# Mutations of a nanobody at a helical surface of an Asn/Gln amidotransferase domain-containing protein

The nanobody (VHH) studied here covers a largely helical patch on an Asn/Gln amidotransferase domain-containing protein from unclassified Candidatus Nanohaloarchaea. The patch combines methionine, leucine and valine side chains with serines and exposed backbone groups. All structures and outcomes are computational predictions, not measurements.

Target sequence, possibly a single domain: MDDSQIAEIAIQNQSDLSSEELAVRQANQVEGLQVNDEGEVESFNGDKKEILSQLVEKYEEMMGNVATNLIAEEMKNRDVEASELPEKLSEKI

Starting nanobody: QVQLVESGGGLVQVGGSLRLSCVVSGSVFSLNLMGWYRQAPGKRREMVADIFLNGETDYAGSVKGRFTISRDNAKKTSYLQMNNVKPEDTGVYYCRLIDERLYWGQGTQVTVSS

Predicted complex (target, then binder):
């Protein structure tokens, strides 16, 4: 699964919990990540794990580690390998 | 068992105000995300307002500037202050909680009359 698809899983999971608009707005605050209004990644420029870690951190700042736990569970359900994930997510799988 | 109990619904005149409350009972971790959703007859349930653990809020565009969500963590309660209500605000209002799992209340009817 490529870097953009992994980021999109996290964004979609958060969109189902909050508004899509808010989830996308928070994702666009991550340097190196650009996301359209539909939650699709338009650019992913930078270190994969660093960008994914910052994305998860944005959602964790809003609603605590429940955001991280639910994202990690969704990654597990999608069979994303722990080696593709930042430590924040991989330690929960 | 976590349960959500809404109150404060009823009849309100156009331009009036109404305050909804949702009390959470049972064992919870931190009340991570509390929210209000509504459903008008024949329509899908839609988000009205969310209040996050960090105090940030999010509103549907149709209610911005008129509705205010707040929370009292000590009472495990969220509030929806509805001001300047319109006929299109009529519907069943549901409390929602994300606290490790997703929980819904049973709903309270709000009817806006002219």
């Amino acid at each position: 699964m490529d870097d953009s698809q992994i980021a999109e899983i996290a964004i979609q999971n958060q969109s189902d919990l909050s508004s899509e608009e808010l989830a996308v707005r928070q994702a666009n605050q991550v340097e190196g990540l650009q996301v359209n209004d539909e939650g699709e990644v338009e650019s992913f420029n930078g270190d994969k794990k660093e960008i994914l870690s910052q994305l998860v951190e944005k959602y964790e700042e809003m609603m605590g580690n429940v955001a991280t736990n639910l994202i990690a569970e969704e990654m597990k359900n999608r069979d994303v390998e722990a080696s593709e994930l930042p430590e924040k997510l991989s330690e929960k799988i | 068992q976590v349960q959500l109990v809404e109150s404060g619904g009823g009849l309100v005149q156009v331009g009036g105000s109404l305050r909804l409350s949702c009390v959470v009972s049972g064992s919870v971790f931190s009340l991570n995300l509390m929210g209000w959703y509504r459903q008008a007859p024949g329509k899908r349930r839609e988000m009205v307002a969310d209040i996050f653990l960090n105090g940030e809020t999010d509103y549907a565009g149709s209610v911005k500037g008129r509705f205010t969500i707040s929370r009292d963590n000590a009472k495990k309660t969220s509030y929806l202050q509805m001001n300047n209500v319109k006929p299109e605000d009529t519907g069943v209002y549901y409390c929602r909680l994300i606290d490790e799992r997703l929980y819904w209340g049973q709903g309270t009817q709000v009817t806006v009359s002219s």

Numbering is sequential along each chain, not by an antibody scheme. Each step mutates the nanobody and compares it with the baseline, the best design up to that point.

## Step 1. N32V

Asn32, in CDR1, hydrogen-bonds to the backbone of target Met63 and packs against Met63 and Val66. Following N32V, the complex shows impaired predicted binding, and the starting design remains the baseline. The variant cannot be placed reliably on the target. Valine has no polar side-chain group, so loss of the hydrogen bond is a plausible cause.

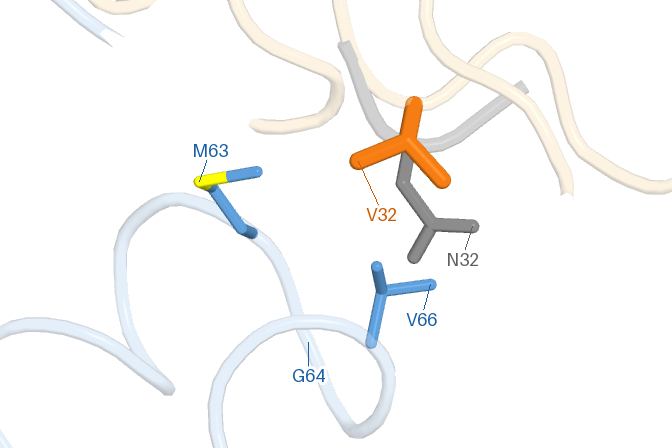
N32V beside target Met63, Gly64 and Val66, with the old side chain gray, the new one orange and target residues blue, as in all close-ups. Here and below, any dashes link polar atoms that lie close in one sampled model; the text counts only contacts that most of the models share.

## Step 2. F29S+R101G+L102E

Phe29 in CDR1, and Arg101 and Leu102 in CDR3, make no persistent contact with the target. The variant's predicted affinity increases, and it becomes the baseline. The new residues also lack stable contacts, but binder Ile98 now packs against target Val66. An indirect effect on loop conformation is possible, although no single mutation can be credited.

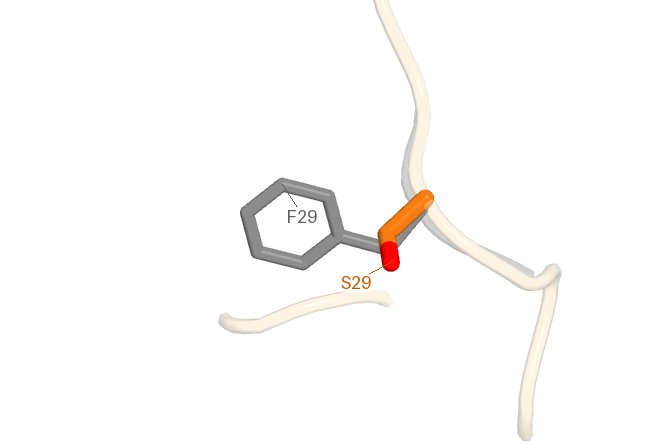
F29S, with no target residue close enough to be drawn.

## Step 3. N54W+E56T+D58S

In CDR2, Asn54 packs against target Met62 and shares a backbone-to-backbone hydrogen bond with it. Glu56 grazes Met62, while Asp58 hydrogen-bonds to target Ser19 and rests on Leu22. With these mutations in place, the binder is predicted to fall far below the baseline, which is kept. No dependable binding mode emerges. Tryptophan may crowd the backbone pairing, and serine may be too short to reach Ser19, but the effects are not separated.

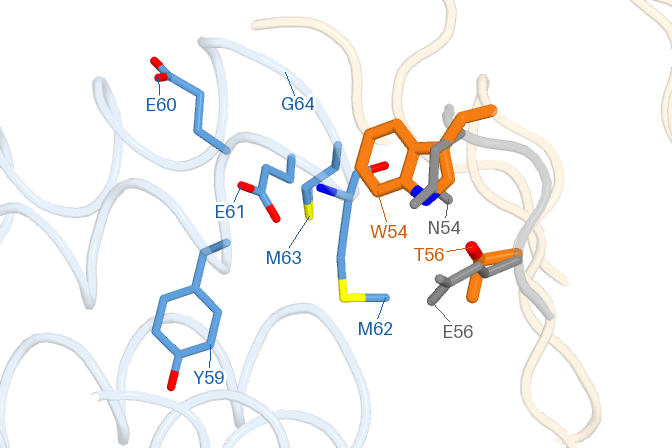
N54W and E56T near target Glu61, Met62 and Met63, with the variant laid onto the earlier design's pose.

## Step 4. F52V

Phe52, in CDR2, lies against target Ser18, Leu22, Met62 and Met63. The F52V variant's modelled grip is looser than before, so phenylalanine stays. Valine keeps the hydrophobic contacts but loses Ser18, which binder Leu33 now touches. Binder Glu56 gains a salt bridge to target Arg25 and a hydrogen bond to Gln26. These gains apparently cannot compensate for the broad surface of an aromatic ring.

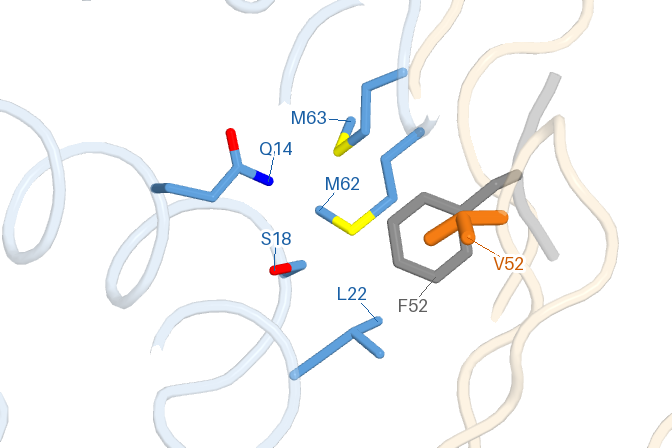
F52V among target Ser18, Leu22, Met62 and Met63.

## Step 5. F52A+N54Y+E100T

Phe52 covers the target's leucine–methionine cluster, Asn54 pairs with target Met62, and Glu100 in CDR3 only brushes target Val66. Following these mutations, the complex shows severely impaired predicted binding, and the baseline stands. The binder's position becomes uncertain. Alanine removes even more packing surface than valine and probably contributes, although the other mutations may share responsibility.

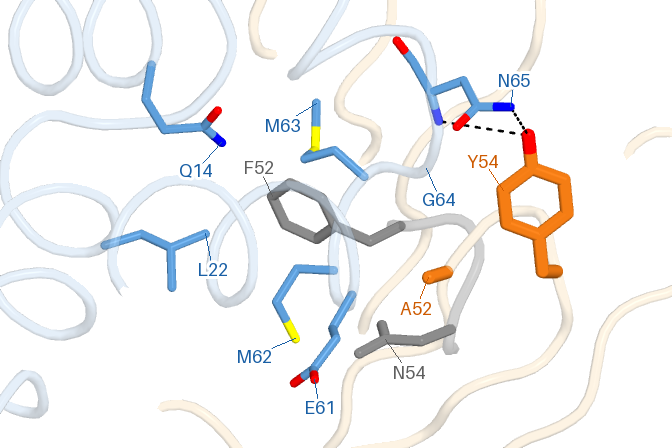
F52A and N54Y near target Leu22, Glu61, Met62 and Met63.

## Step 6. N32K+R96Y+I98M

Asn32 bonds to the backbone of target Met63. In CDR3, Arg96 bonds to the backbone of target Leu17, and Ile98 packs against target Val66. The variant's predicted affinity decreases sharply, and it is discarded. No reliable placement is found. Replacing both backbone-binding side chains may remove anchors on separate parts of the site, while the effect of I98M is unknown.

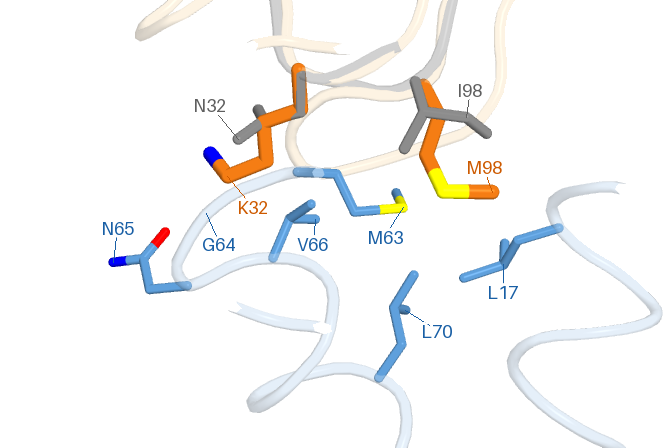
N32K and I98M near target Leu17, Met63 and Val66, with the variant laid onto the earlier design's pose.

## Step 7. D50N

Asp50, in CDR2, only skims target Ser18. With D50N in place, the binder is predicted to outperform the baseline and replaces it. Asn50 lightly touches target Leu17 and Ser18. Binder Leu33 gains packing with Leu17, binder Met47 meets target Ser19, and Asp58 gains a hydrogen bond to the Ser19 backbone. A neutral amide is less costly to shield from water than a carboxylate, which may let this region settle closer.

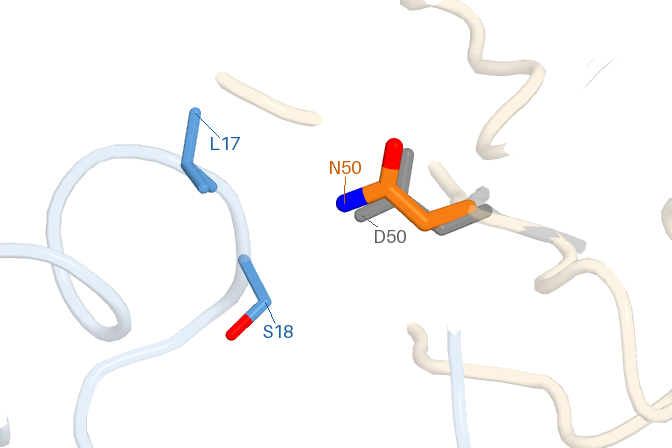
D50N beside target Leu17 and Ser18.

## Step 8. E56D+D99S

Glu56 makes glancing contact with target Gln26 and Met62, and Asp99 in CDR3 has no consistent partner. The variant's modelled grip is tighter than before, and both mutations are carried forward. Asp56 grazes Met62 and Ser99 grazes target Val66, while the Met47–Ser19 and Ile98–Val66 binder–target contacts disappear. The contacts do not explain the gain.

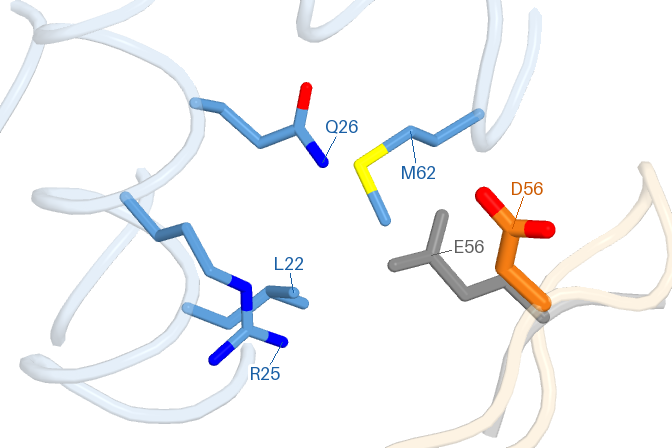
E56D near target Leu22, Arg25, Gln26 and Met62.

## Step 9. F52W+N54L

Phe52 spans target Ser18, Leu22, Met62 and Met63, and Asn54 lies along Met62. Following F52W+N54L, the complex shows greatly impaired predicted binding, leaving the baseline unchanged. The variant has no well-defined position on the target. The larger indole may not fit, or leucine may disturb the CDR2 turn, since asparagine tolerates backbone angles that most residues disfavor.

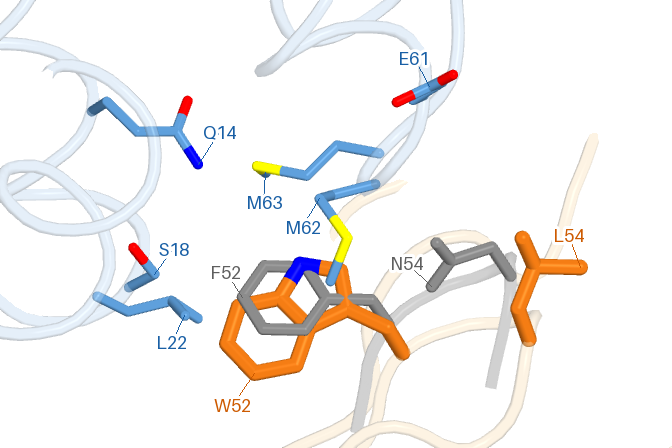
F52W and N54L near target Ser18, Leu22, Met62 and Met63.

## Step 10. N32Y

Asn32 combines a hydrogen bond to the target Met63 backbone with packing against Met63 and Val66. The N32Y variant's predicted affinity decreases steeply, so asparagine is retained. Tyrosine packs against the same residues but makes no hydrogen bond. Together with N32V, this suggests that packing cannot substitute for a well-placed amide.

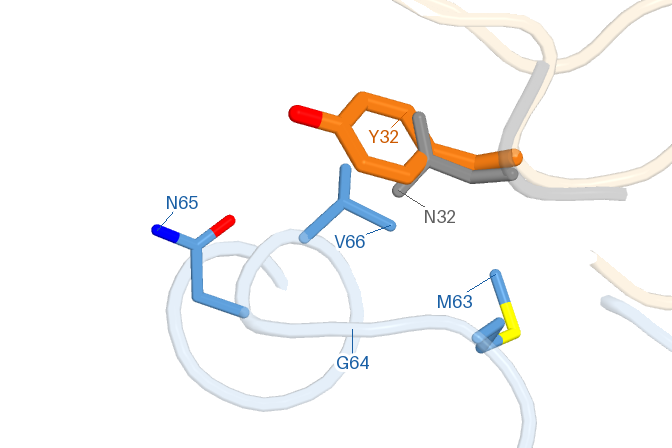
N32Y beside target Met63, Gly64, Asn65 and Val66.

## Step 11. L53I

Leu53, in CDR2, packs against target Met63 and forms a main-chain hydrogen bond with the Met62 backbone. With L53I in place, the binder is predicted roughly to match the baseline, and the mutation is not adopted. Isoleucine preserves both interactions, probably because it has similar size and hydrophobicity and the bond involves no side-chain atoms.

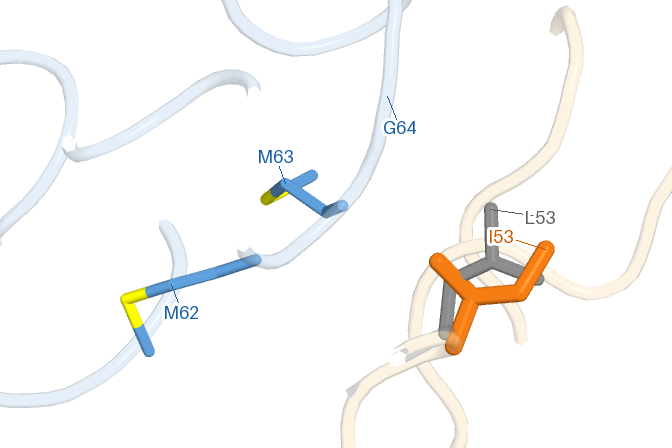
L53I beside target Met62, Met63 and Gly64.

## Step 12. N32A+F52K+D58E

Asn32 bonds to target Met63, Phe52 covers the hydrophobic cluster, and Asp58 engages target Ser19 and Leu22. The variant's modelled grip is far looser than before, and the baseline holds. The nanobody shifts to a different pose. Ala32 meets target Leu70, Lys52 forms a hydrogen bond with target Asn13 and a salt bridge with Glu74, and Glu58 brushes target Asn77. The original site likely suits this combination poorly, since it strips away an amide and puts a charge against hydrophobic residues.

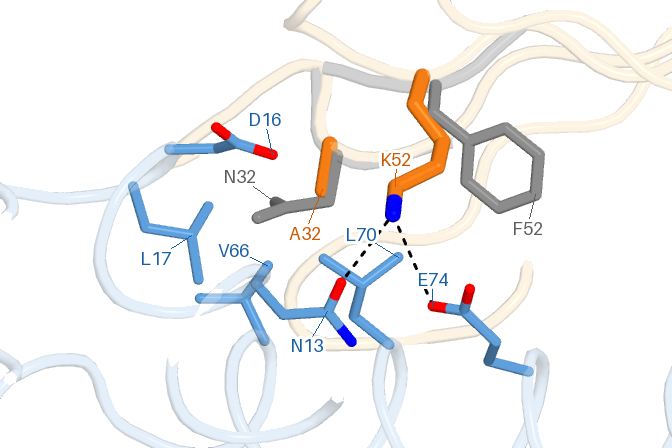
F52K and N32A near target Asn13, Leu70 and Glu74, with the old binder laid onto the new pose.

## Step 13. N32D

The Asn32 amide bonds to the target Met63 backbone, alongside packing with Met63 and Val66. Following N32D, the complex shows strongly impaired predicted binding, and the mutation is rejected. Asp32 retains only Val66, which binder Ile98 also touches again. Aspartate has nearly the same shape but cannot donate a hydrogen bond to a backbone carbonyl. The position therefore appears to need a donor, and may also disfavor charge.

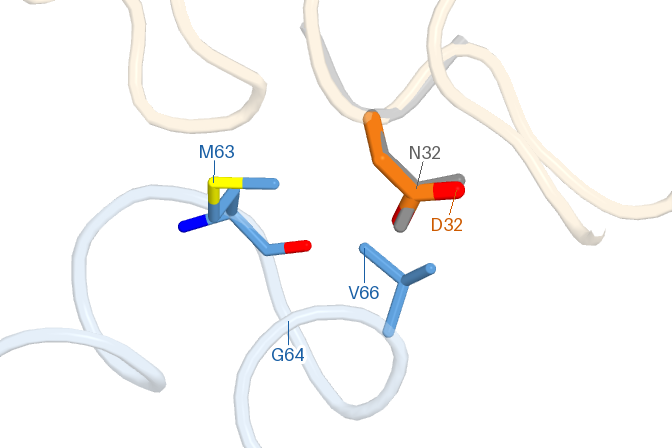
N32D beside target Met63, Gly64 and Val66.

## Step 14. F52Y+D56W

Phe52 packs against target Ser18, Leu22, Met62 and Met63, whereas Asp56 scarcely reaches Met62. The variant's predicted affinity is approximately maintained, and the baseline is kept. Tyr52 reproduces the phenylalanine contacts, and Trp56 packs against target Leu22, Gln26 and Met62. The conserved ring probably preserves the central fit. The added packing brings no net benefit, although opposing effects of the mutations cannot be excluded.

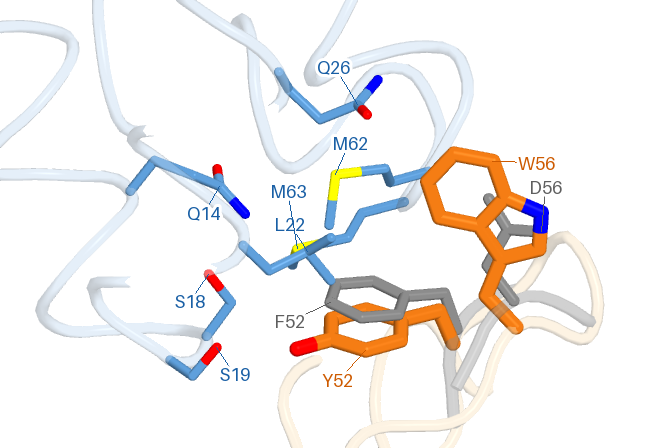
F52Y and D56W near target Ser18, Leu22, Gln26, Met62 and Met63.

## Step 15. N54D

Asn54 packs against target Met62, and their backbones are hydrogen-bonded. With N54D in place, the binder is predicted to underperform the baseline, so Asn54 stays. Aspartate keeps both interactions, and the contacts alone do not account for the decline. Repulsion from nearby target Glu61 is one possibility.

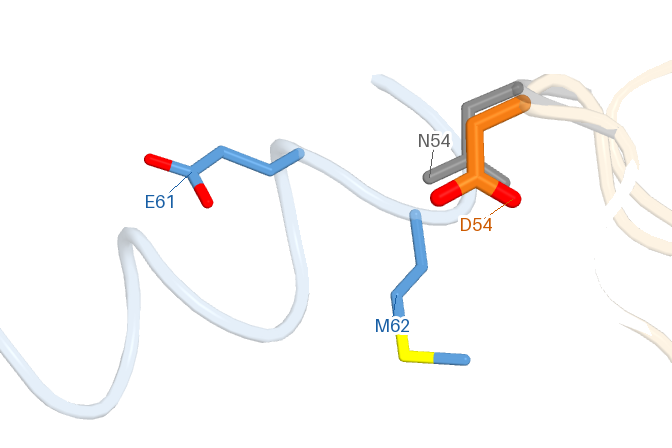
N54D beside target Glu61 and Met62.

## Step 16. D58L+R96I

Asp58 hydrogen-bonds to target Ser19 and packs against Leu22, while Arg96 bonds to the backbone of target Leu17. The variant's modelled grip is much looser than before, and it is set aside. Its placement is unresolved. Neither aliphatic side chain can form a hydrogen bond, suggesting that at least one of these polar links matters.

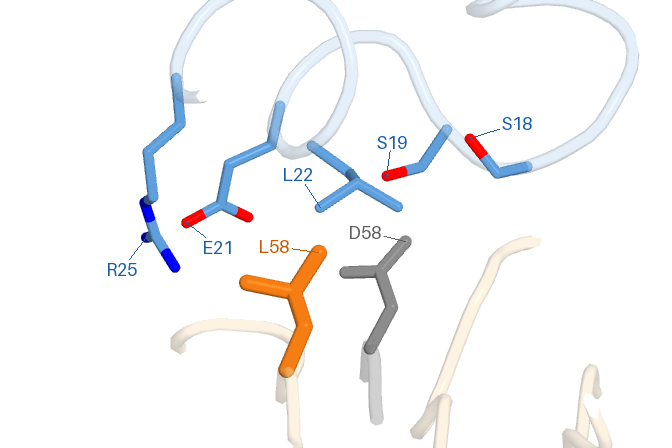
D58L near target Ser18, Ser19, Leu22 and Arg25.

## Step 17. N50D+L53I+S99D

Asn50 lightly touches target Leu17 and Ser18, Leu53 engages target Met62 and Met63, and Ser99 grazes target Val66. Following these mutations, the complex shows impaired predicted binding, and the baseline is retained. Asp50 loses Leu17, Asp99 has no stable contact, and Ile53 keeps Met63 but lacks the Met62 backbone bond. Binder Ile98 regains Val66. Because L53I alone is about neutral, the restored aspartates are the likelier cause, consistent with step 7.

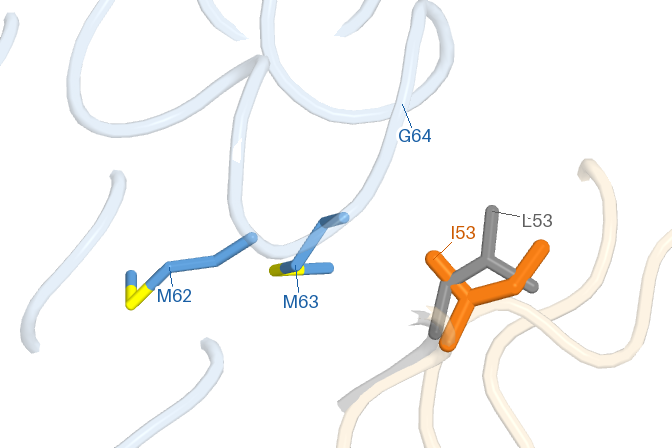
L53I near target Met62, Met63 and Gly64.

## Step 18. F52D+D58G

Phe52 and Asp58 both pack against target Leu22, with Phe52 extending over Ser18 and the methionines and Asp58 bonding to Ser19. The variant's predicted affinity decreases greatly, and neither mutation is kept. No credible binding mode results. Aspartate would place a charge on a hydrophobic surface and glycine removes a hydrogen-bonding side chain, so both may contribute.

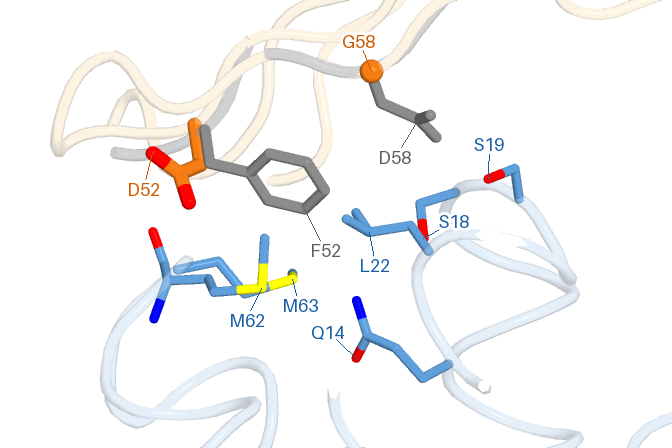
F52D and D58G near target Ser19, Leu22, Met62 and Met63, with the variant laid onto the earlier design's pose.

## The resulting design and what the target favors

The best design is that of step 8, carrying F29S+D50N+E56D+D99S+R101G+L102E. It has a confidently modelled interface and is predicted to bind far better than the starting nanobody.

Final sequence: QVQLVESGGGLVQVGGSLRLSCVVSGSVSSLNLMGWYRQAPGKRREMVANIFLNGDTDYAGSVKGRFTISRDNAKKTSYLQMNNVKPEDTGVYYCRLISEGEYWGQGTQVTVSS

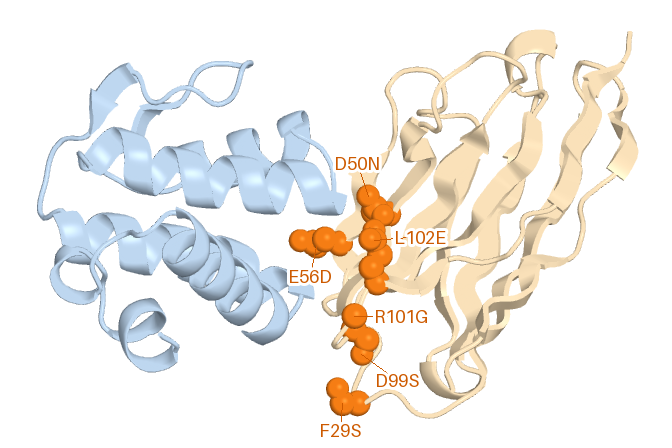
The final complex, with the target pale blue, the binder pale orange and side chains that differ from the start as orange spheres.

The predictions favor a hydrophobic center surrounded by hydrogen bonds, mostly to the target's backbone. Binder position 52 prefers a phenylalanine-sized ring over target Leu22, Met62 and Met63, with tyrosine tolerated alongside D56W. Binder Leu33 and leucine or isoleucine at 53 add packing against Met63.

Asparagine is favored at binder position 32, where it bonds to the Met63 backbone, and at 54, where the main chain pairs with Met62. Binder Asp58 and Arg96 hold target Ser19 and Leu17 and appear worth preserving, although neither is mutated alone.

The predictions argue against aspartate at binder positions 32, 50 and 54, a small or charged residue at 52, and hydrophobic replacements for the polar anchors. Every retained mutation lies at a position with little or no direct contact in its baseline, so the models favor keeping the central contacts and refining their surroundings.